A nanobody against the ribosome association toxin RatA

The starting design was a 126-residue nanobody that sat across several strands and the adjoining loops of its target, the ribosome association toxin RatA from a Gammaproteobacteria bacterium. All structures and binding outcomes described here were computed, and none was measured in a laboratory.

Target sequence: MWLSVRRLIAGLLLMPATSLAGEILASSVEHEGDHYSLSVTALIDAPIEIVYQSITDFDNLAAINPAIEESELRSMPDAETQRVRSVIKVCILVFCKRIEQVQDVTMKAGYVIEAVVLPAHSDFRSGLARWQLTTRGTSTELLFTNTFEPDFWVPPVIGPWLIKRKLISEVAETAMYIEVKVK

Starting nanobody sequence: QVQLVESGGGLVQAGGSLRLSCAASGRGFSNYKMGWFRQAQGKEREFVATISSYRGNTYYTNSVKGRFTISRDDATNTVYLQMNSLKPEDTAIYYCAAKLQPGFVPDPEYEVEWYWGQGTQVTVSS

Co-folded model of the target and the binder:
Amino acid sequence: MWLSVRRLIAGLLLMPATSLAGEILASSVEHEGDHYSLSVTALIDAPIEIVYQSITDFDNLAAINPAIEESELRSMPDAETQRVRSVIKVCILVFCKRIEQVQDVTMKAGYVIEAVVLPAHSDFRSGLARWQLTTRGTSTELLFTNTFEPDFWVPPVIGPWLIKRKLISEVAETAMYIEVKVK
Amino acid sequence: QVQLVESGGGLVQAGGSLRLSCAASGRGFSNYKMGWFRQAQGKEREFVATISSYRGNTYYTNSVKGRFTISRDDATNTVYLQMNSLKPEDTAIYYCAAKLQPGFVPDPEYEVEWYWGQGTQVTVSS
């Protein structure tokens, strides 16, 4: 039962309307040992084509996601696969960690994007991320999931909480960037 | 900031074994992910094996699983590649590599890049 995520969303829905870009409908972070599973569902007030174009512009992800310091399309190993390098910065107060990953990204039918970590070139032992976009009226619903094993120490209590806060913040800021661009 | 020197390459018959060594100089060896890459003539450099500084996690390319073993000795700043059941396809220049593992620091200006040795030739005859 993943109550913390839904309680946070319910609390936000009861507050006076301030225009927050992107509405987080649900989110969760779970882990067993070093295995982490993230999930977020968000509503982005933009057409699906614009959302899809924004999140697949792999050379420019740093412009839309503040956690990404560097992103680049490294190569295309085959016709359906794009190899993307990214550097992610994660901070606890003034103490920061830079994390590198290289992923093989496949764009699948139905506005589905999957990214598989290459452990040899990454600070992760494994990773599978998935973005699924669905039209909801004039808006887009994003379902993002990410299952991974870090190849670095994560504090067992503080770490999962920080990952969840960071995930929510990053999705909201990405949604805001996209929504502003269309308006 | 880390210097890497490989040794142990040579000529061996198919089915034979070799052990590569990589001596690292510079401070903080225990904070580095270590690895071996190889480059056959006319091909791009490819990943062979890595061993992390975190819990000694290892990863191998599929073609060497079960035949090659990567290990490290932090007391001597050395990484090894034990290569058993060698095949002619394993013929290549083998490079030692090092990459600083992520850590929380107050002013994080370190680079996320690999440092490379000069390589050692391994030739496997049929």
């Amino acid at each position: 039962m993943w109550l913390s995520v839904r309680r946070l969303i319910a609390g936000l829905l009861l507050m006076p309307a301030t225009s927050l870009a992107g509405e987080i409908l649900a989110s969760s972070v779970e882990h067993e040992g070093d295995h982490y599973s993230l999930s977020v569902t968000a509503l982005i007030d933009a057409p699906i084509e614009i959302v899809y174009q924004s999140i697949t512009d792999f050379d420019n992800l740093a412009a839309i996601n503040p956690a990404i310091e560097e992103s680049e399309l490294r190569s295309m190993p085959d016709a359906e696969t794009q190899r993307v390098r990214s550097v992610i910065k994660v901070c606890i107060l003034v103490f920061c960690k830079r994390i590198e990953q290289v992923q093989d990204v496949t764009m699948k039918a139905g506005y589905v994007i999957e990214a598989v970590v290459l452990p040899a070139h990454s600070d992760f032992r494994s990773g599978l991320a998935r973005w699924q976009l669905t039209t909801r009226g004039t808006s887009t619903e994003l379902l993002f999931t990410n299952t991974f094993e870090p190849d670095f120490w994560v504090p067992p209590v503080i770490g999962p909480w920080l990952i969840k806060r960071k995930l929510i913040s990053e999705v909201a800021e990405t949604a805001m960037y996209i929504e502003v661009k269309v308006k | 900031q880390v210097q890497l020197v490989e040794s142990g390459g040579g000529l061996v018959q198919a089915g034979g074994s070799l052990r590569l060594s990589c001596a690292a100089s510079g401070r903080g060896f225990s904070n580095y992910k270590m690895g071996w890459f190889r480059q056959a003539q006319g091909k791009e450099r490819e990943f062979v094996a890595t061993i992390s500084s975190y819990r000694g996690n290892t990863y191998y390319t599929n073609s060497v699983k079960g035949r090659f073993t990567i290990s490290r000795d932090d007391a001597t700043n050395t990484v090894y590649l034990q290569m058993n059941s060698l095949k002619p396809e394993d013929t290549a220049i083998y490079y030692c590599a090092a990459k600083l593992q992520p850590g929380f620091v107050p002013d994080p200006e370190y680079e996320v890049e690999w440092y490379w040795g000069q390589g050692t030739q391994v030739t496997v005859s049929s």

Residues are numbered sequentially along each chain, not by an antibody scheme. From the binder's first two binding loops, CDR1 and CDR2, Lys33, Ser52 and Asn57 converged on target Asp151. Binder Tyr54 lay against target Phe152 and Trp153, and binder Tyr59 against target Pro119 and Ala120. The long CDR3 followed the target strand around Cys96, with binder Val105 hydrogen bonded to it backbone to backbone and binder Phe104 resting against target Ile92 and Phe95.

The first variant combined the binder swaps Tyr54His, Tyr59Leu, Glu109Gln and Trp114Leu, and it was a far poorer predicted binder than the start. It could not be placed reliably on the target. Binder Glu109 and Trp114 had only grazed the surface, so replacing the two well-packed tyrosines was the likelier cause, although neither was tested alone.

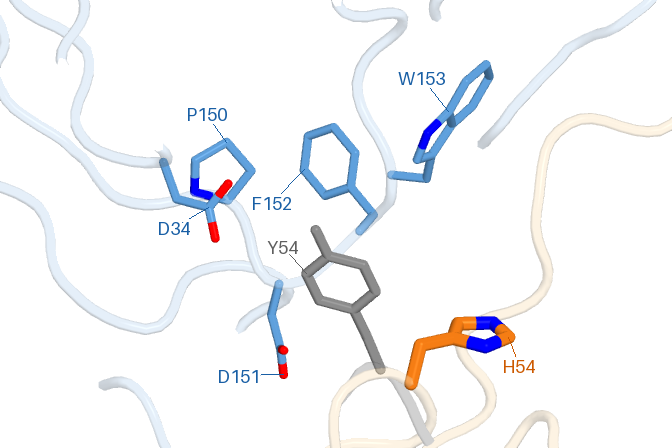
Tyr54His is shown near target Asp151, Phe152 and Trp153, with the old side chain in gray, the new one in orange and target residues in blue. Each close-up shows one of several predicted models, with close polar atoms joined by dashes; the text counts only contacts that most of the models share.

With Lys33Arg, Gly56Ser, Gln101Asn and Val112Ile, the modelled interaction got stronger, and this variant became the current lead. Binder Arg33 kept the salt bridge to target Asp151 and the hydrogen bond to the Ser122 backbone, but not the one to Pro119. Binder Ile112, a carbon larger than valine, added target Arg98 to its packing against Val87 and Glu100. Binder Asn101 gave up glutamine's hydrogen bond to the target Asp151 backbone, and position 56 made no lasting contact before or after. The extra packing was a plausible source of the gain, but the four swaps could not be separated.

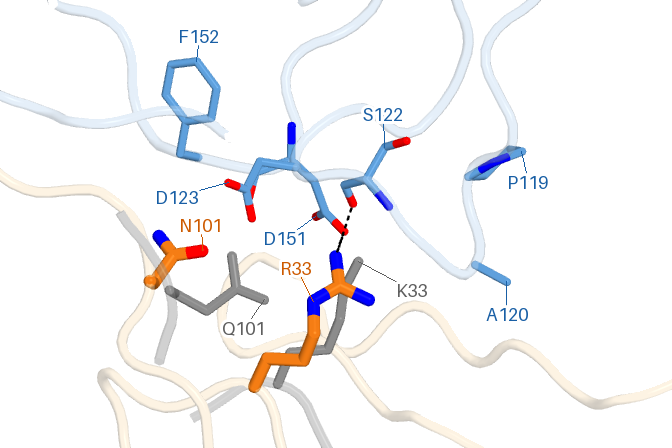
Lys33Arg and Gln101Asn are shown with target Ser122, Asp123, Asp151 and Phe152.

Pro106Leu alone was predicted to be harmless but brought no gain, and it was not kept. The proline had rested on target Phe95, and the leucine reached Val94 as well. Touching more of this hydrophobic surface was apparently not enough to improve the design.

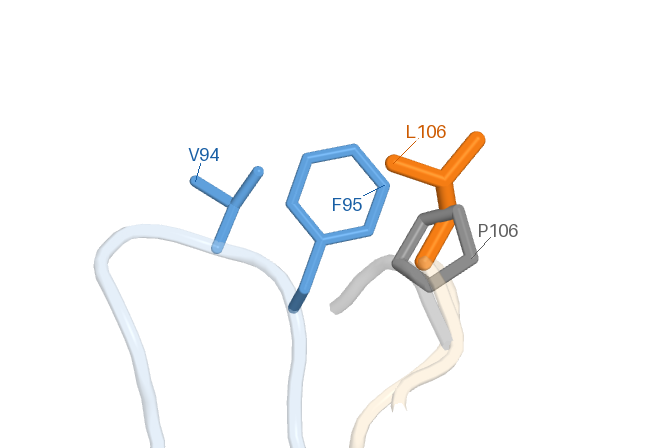
Pro106Leu is shown beside target Val94 and Phe95.

The calculation strongly disfavored the set Tyr54Val, Tyr59His, Asn101Gly and Tyr110Trp. No dependable binding arrangement emerged. In the current lead, all three tyrosines combined packing with hydrogen bonding: Tyr54 bonded to target Asp34, Tyr59 to target Asp151, and Tyr110 through its backbone to target Arg98. Disturbing CDR2 and CDR3 together may have left too little to hold the nanobody in place.

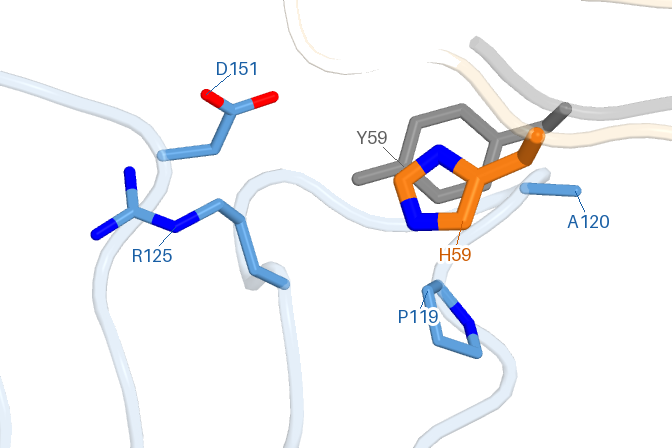
Tyr59His is shown with target Pro119, Ala120, Arg125 and Asp151.

Tyr59Phe, Val105Pro, Glu109Tyr and Ile112Pro together were expected to hurt badly. The complex was too uncertain to read, but chemistry suggested two problems. Phenylalanine lacks the hydroxyl that binder Tyr59 offered to target Asp151. Proline has no backbone amide hydrogen and restricts the chain's shape, which could have spoiled the pairing of binder position 105 with target Cys96.

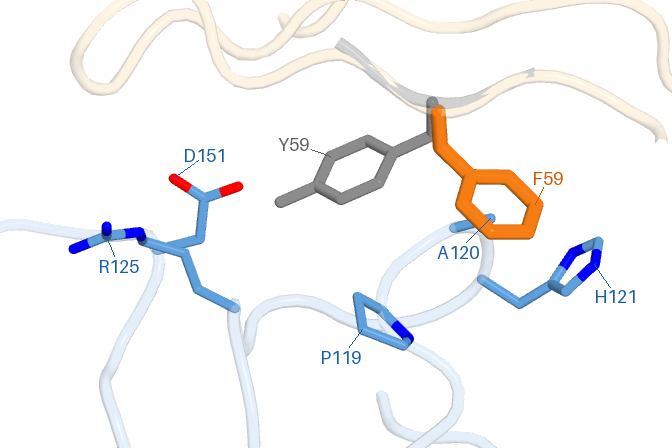
Tyr59Phe is laid onto the earlier design's pose, near target Pro119, Ala120 and Asp151.

A variant carrying Arg33Thr, Tyr54Asp, Tyr110Asn and Ile112Trp was a much poorer predicted binder, with no trustworthy placement. It removed the positive charge paired with target Asp151 and introduced a negative one near that same acid. It also asked a bulky tryptophan to fit where isoleucine had lain against target Val87, Arg98 and Glu100. Any of these changes could have contributed.

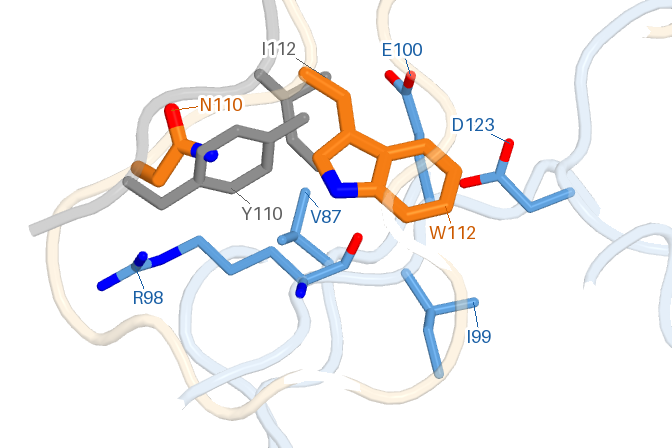
Ile112Trp and Tyr110Asn are laid onto the earlier design's pose, beside target Val87, Arg98 and Glu100.

Arg33Asn, Tyr54Met, Val105Trp and Glu109Gln were jointly predicted to be very harmful. The nanobody again had no clear position, leaving only the old contacts as a guide. Asparagine could not reproduce the salt bridge to target Asp151, methionine offered no ring to target Phe152 and Trp153, and tryptophan may have crowded the backbone pairing at target Cys96.

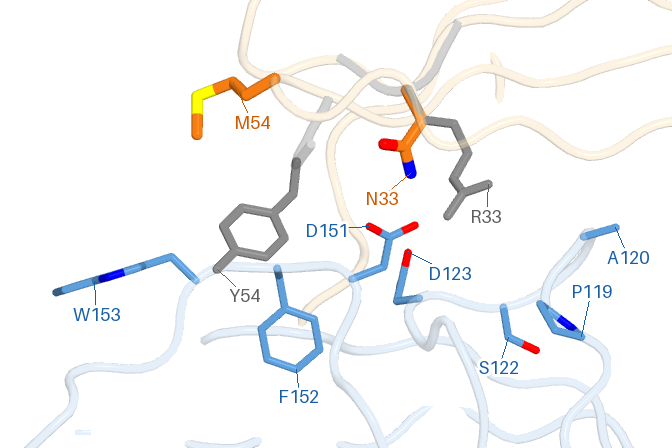
Tyr54Met and Arg33Asn are overlaid on the earlier design's pose, with target Ser122, Asp151, Phe152 and Trp153.

After Pro102Asp, Phe104Met, Asp107Leu and Glu109Arg, the modelled interaction got weaker. Binder Pro102 had nestled among target Lys97, Ile99, Asp123 and Phe152, whereas aspartate only brushed Lys97. Of the patch covered by binder Phe104, methionine retained just target Phe95. Binder Leu107 lay against target Cys96, but that position's backbone bond to target Val94 was gone, as was the salt bridge from binder Lys99 to target Asp123. Together these losses suggested that CDR3 had loosened along the strand.

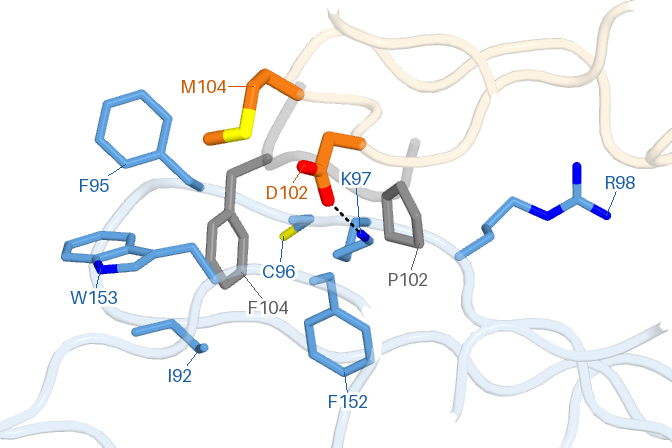
Phe104Met and Pro102Asp are shown with target Ile92, Phe95, Lys97 and Phe152.

The single swap Arg33Leu was favored by the calculation and gave the new current lead. Leucine made no persistent target contact, giving up arginine's bonds to target Asp151 and Ser122. Elsewhere, binder Asn101 gained hydrogen bonds to target Lys97 and Asp123, and binder Asn57 settled against target Asp151. Against that, binder Tyr54 lost its bond to target Asp34, binder Lys99 its bridge to target Asp123, and binder Pro102 its packing on target Lys97. The benefit may have come from this rearrangement, though the contacts did not clearly explain it. The salt bridge at position 33 was evidently dispensable in this setting.

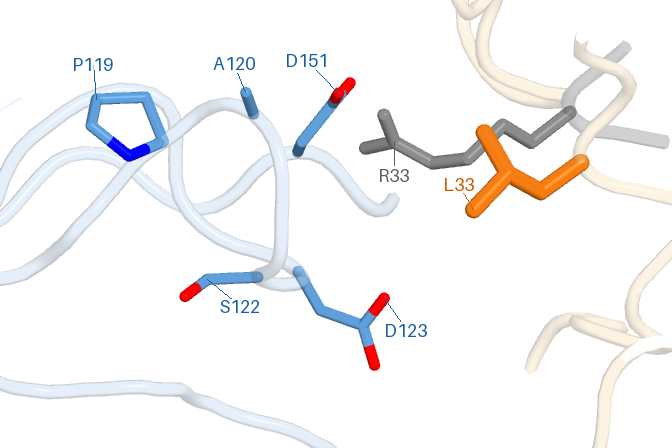
Arg33Leu is shown near target Pro119, Ser122, Asp123 and Asp151.

Adding Phe104Ile, Val105Phe, Pro106Met and Ile112His made the modelled interaction far weaker, and no credible complex remained. Binder Phe104 had spanned target Val90, Ile92, Phe95, Cys96 and Lys97, a surface probably too broad for isoleucine. The more polar histidine may also have been a poor substitute for binder Ile112 against target Val87.

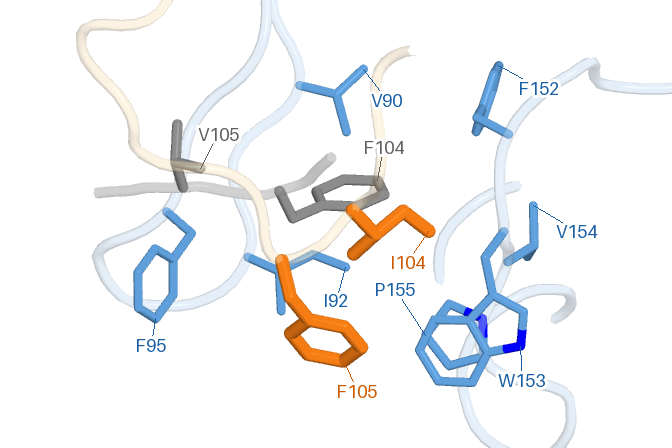
Phe104Ile and Val105Phe are shown with target Val90, Ile92, Phe95 and Trp153.

Pro102Ser, Gly103Asp, Phe104Tyr and Pro106Leu were strongly disfavored as a group. The variant's position on the target was unresolved. Leucine at 106 had been harmless in an earlier lead, which pointed toward the other swaps. Replacing a neighboring proline and glycine could have reshaped the turn beside target Lys97, while tyrosine brought a hydroxyl to a largely hydrophobic patch.

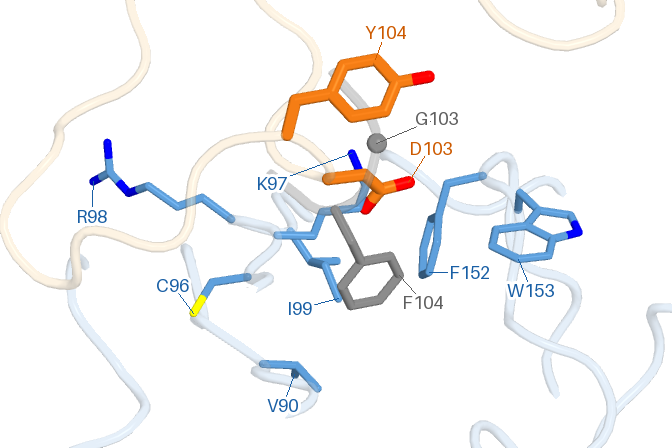
Phe104Tyr and Gly103Asp are laid onto the earlier design's pose, near target Val90, Cys96 and Lys97.

The combination of Ser52Leu, Val105Leu, Pro108Ile and Tyr110His gave a far poorer predicted binder that could not be positioned with confidence. Leucine could not supply the side-chain hydrogen bond from binder Ser52 to target Asp151. The other swaps all altered residues holding target Cys96 or Arg98, so both ends of the interface may have suffered.

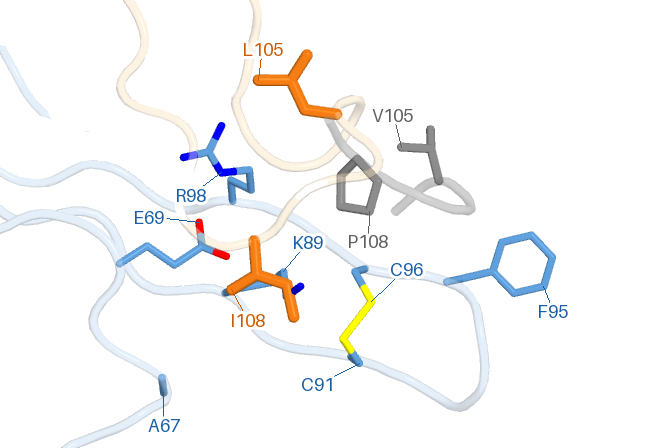
Pro108Ile and Val105Leu are overlaid on the earlier design's pose, with target Phe95, Cys96 and Arg98.

Asn57Tyr, Tyr59Ile, Pro102Tyr and Pro106Met were expected to hurt greatly. Binder Tyr57 still touched target Arg125 and binder Ile59 still touched target Pro119, but both positions lost their hydrogen bonds to target Asp151. Binder Tyr102 preserved the backbone bond to target Lys97, and binder Met106 reached target Val94 as well as Phe95. Contacts elsewhere shifted in both directions. The lost side-chain bonds to Asp151 were the most evident explanation, since a partly buried carboxylate needs donors to replace the water it gives up.

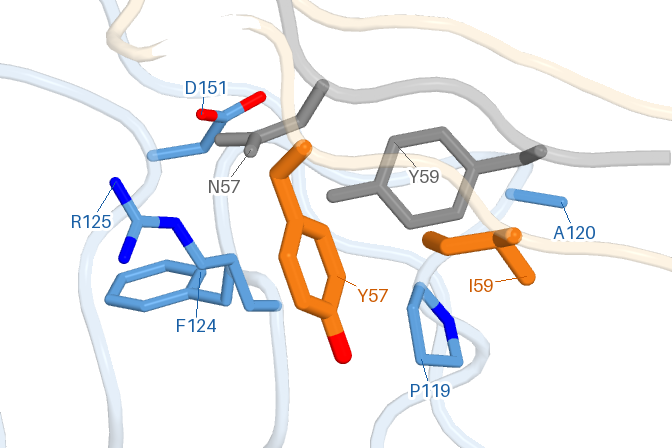
Tyr59Ile and Asn57Tyr are shown with target Pro119, Ala120, Arg125 and Asp151.

Leu33Arg, Leu100Tyr, Pro108Trp and Glu109Asp were together predicted to be helpful, and all four were carried into the current lead. Binder Arg33 restored the salt bridge to target Asp151 and bonded to the backbones of target Pro119 and Ser122. Binder Trp108 made a backbone hydrogen bond to target Arg98 in place of proline's packing on Cys96 and Arg98. Binder Asp109 only skimmed that arginine, and position 100 still had no stable contact. Because leucine had earlier been favored over arginine at 33, the restored bridge could not simply be credited. Its value may have depended on the accompanying swaps, or those swaps may have supplied the gain themselves.

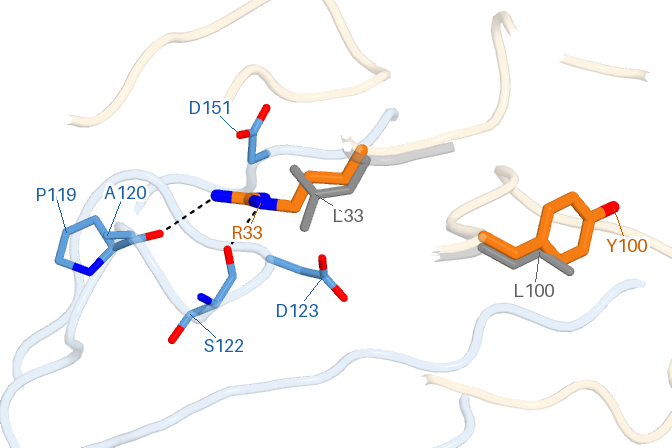
Leu33Arg and Leu100Tyr are shown with target Pro119, Ser122, Asp123 and Asp151.

With Asn101Leu, Phe104Leu, Pro106Met and Tyr110Phe, the modelled interaction became much weaker. Binder Leu101 lay against target Asp123 but could not make asparagine's hydrogen bonds to it or to Lys97. Binder Leu104 fell short of target Val90 and Ile92. Binder Phe110 kept its packing on target Arg98 but, lacking a hydroxyl, lost the bond to that residue's backbone. The added reach of binder Met106 to target Val94 apparently did not compensate.

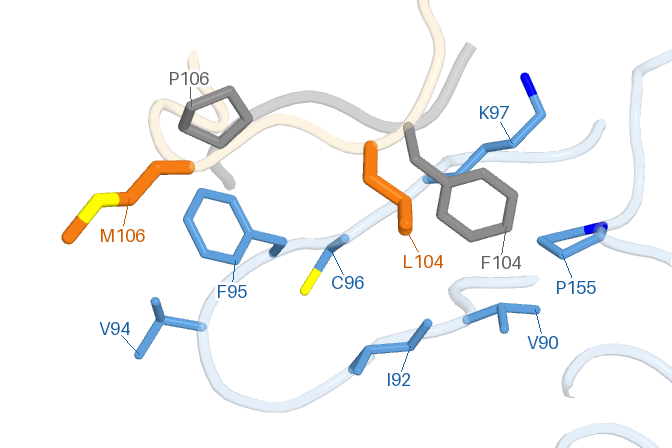
Phe104Leu and Pro106Met are shown beside target Val90, Ile92, Val94 and Phe95.

Thr50Ser left the modelled interaction essentially unchanged and was not adopted. Both side chains made only glancing contact with target Ala120, so threonine's extra methyl group seemed to matter little.

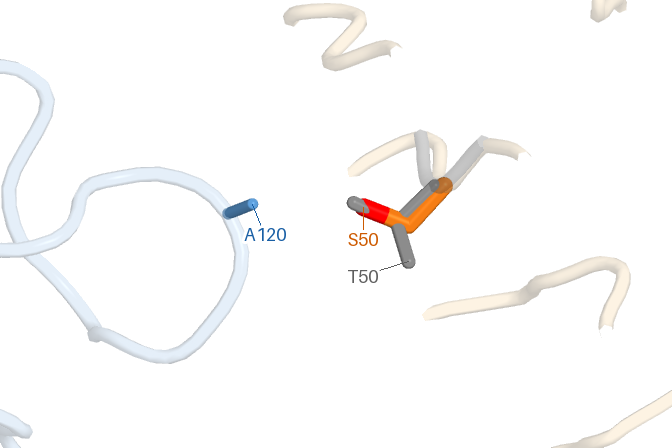
Thr50Ser is shown next to target Ala120.

Arg33Gln, Asn101His, Asp109Trp and Ile112His were heavily disfavored by the calculation. Binder positions 33, 109 and 112 all ceased to touch the target consistently, and binder His101 kept a hydrogen bond to target Asp123 but not to Lys97. An earlier lead had managed without contacts from position 33, so the lost packing of binder Ile112 and the lost bond to target Lys97 were reasonable suspects.

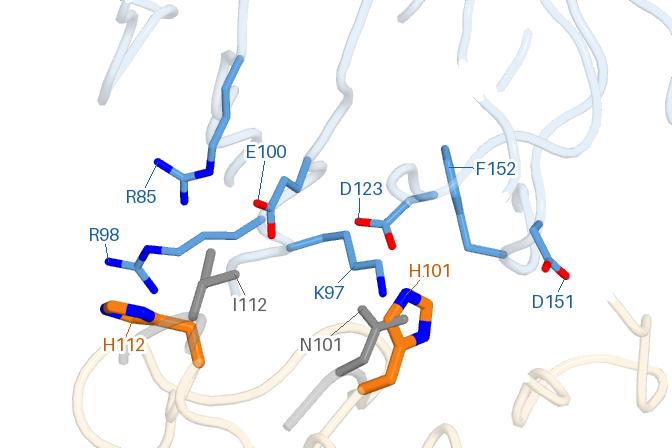
Ile112His and Asn101His are shown with target Lys97, Arg98, Glu100 and Asp123.

Ser52Gln, Tyr59Gln, Val105Ile and Tyr110Thr produced a poorer predicted binder. Binder Gln52 bonded to the backbone of target Asp151 instead of its side chain, binder Gln59 retained only target Pro119, and binder Thr110 no longer held target Arg98. Binder Ile105 preserved the backbone pairing with target Cys96, and binder Trp108 gained packing on target Lys97 and Arg98. These contacts may have cushioned the loss of the two tyrosines.

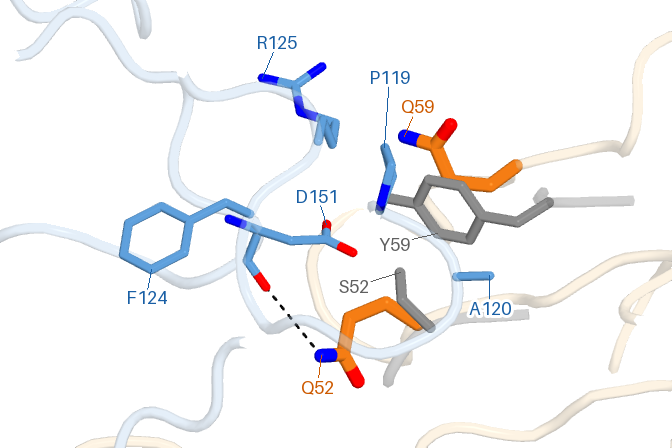
Tyr59Gln and Ser52Gln are shown with target Pro119, Ala120, Arg125 and Asp151.

The best design overall was the lead formed by Leu33Arg, Leu100Tyr, Pro108Trp and Glu109Asp. It differed from the start by Lys33Arg, Gly56Ser, Leu100Tyr, Gln101Asn, Pro108Trp, Glu109Asp and Val112Ile. It was a far better predicted binder than the starting nanobody, and its interface was modelled with confidence.

Final nanobody sequence: QVQLVESGGGLVQAGGSLRLSCAASGRGFSNYRMGWFRQAQGKEREFVATISSYRSNTYYTNSVKGRFTISRDDATNTVYLQMNSLKPEDTAIYYCAAKYNPGFVPDWDYEIEWYWGQGTQVTVSS

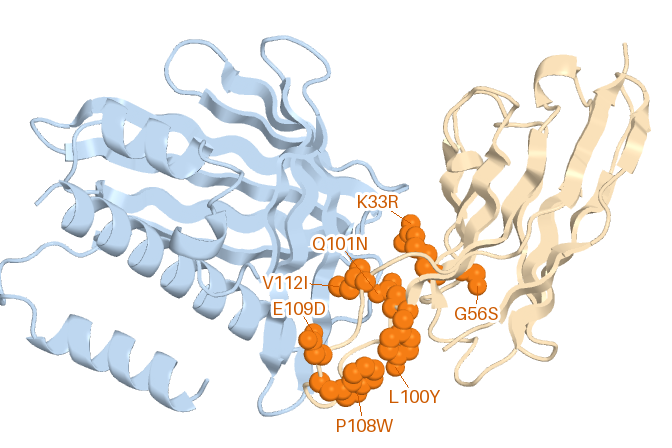
The whole final complex is shown with the target in pale blue, the binder in pale orange and the side chains that differ from the start as orange spheres.

The predictions favored a binder that surrounded target Asp151 with hydrogen-bond donors, namely Ser52, Asn57 and Tyr59, while the rings of binder Tyr54 and Tyr59 covered the nearby target loops. Binder position 33 could take either arginine or leucine. Complementary charges accompanied this arrangement in the final design, with binder Arg55 at target Asp34, binder Lys99 at target Glu100, and binder Asp107 at target Lys89 and Arg98.

Along the target strand, the predictions favored a CDR3 that paired its backbone at positions 105 and 107 with target Cys96 and Val94. Its preferred side chains were a short amide at 101 for target Lys97 and Asp123, a broad nonpolar ring at 104 for the target's Val90, Ile92 and Phe95 patch, tyrosine at 110 for target Arg98, and a branched aliphatic group at 112 for target Val87. Binder positions 50 and 106 each tolerated a swap without benefit. The changes to avoid were stripping the CDR2 donors from target Asp151, replacing the interface aromatics and disrupting the CDR3 backbone. Most of these preferences were inferred from grouped swaps, so they were firmer for each patch than for any single residue.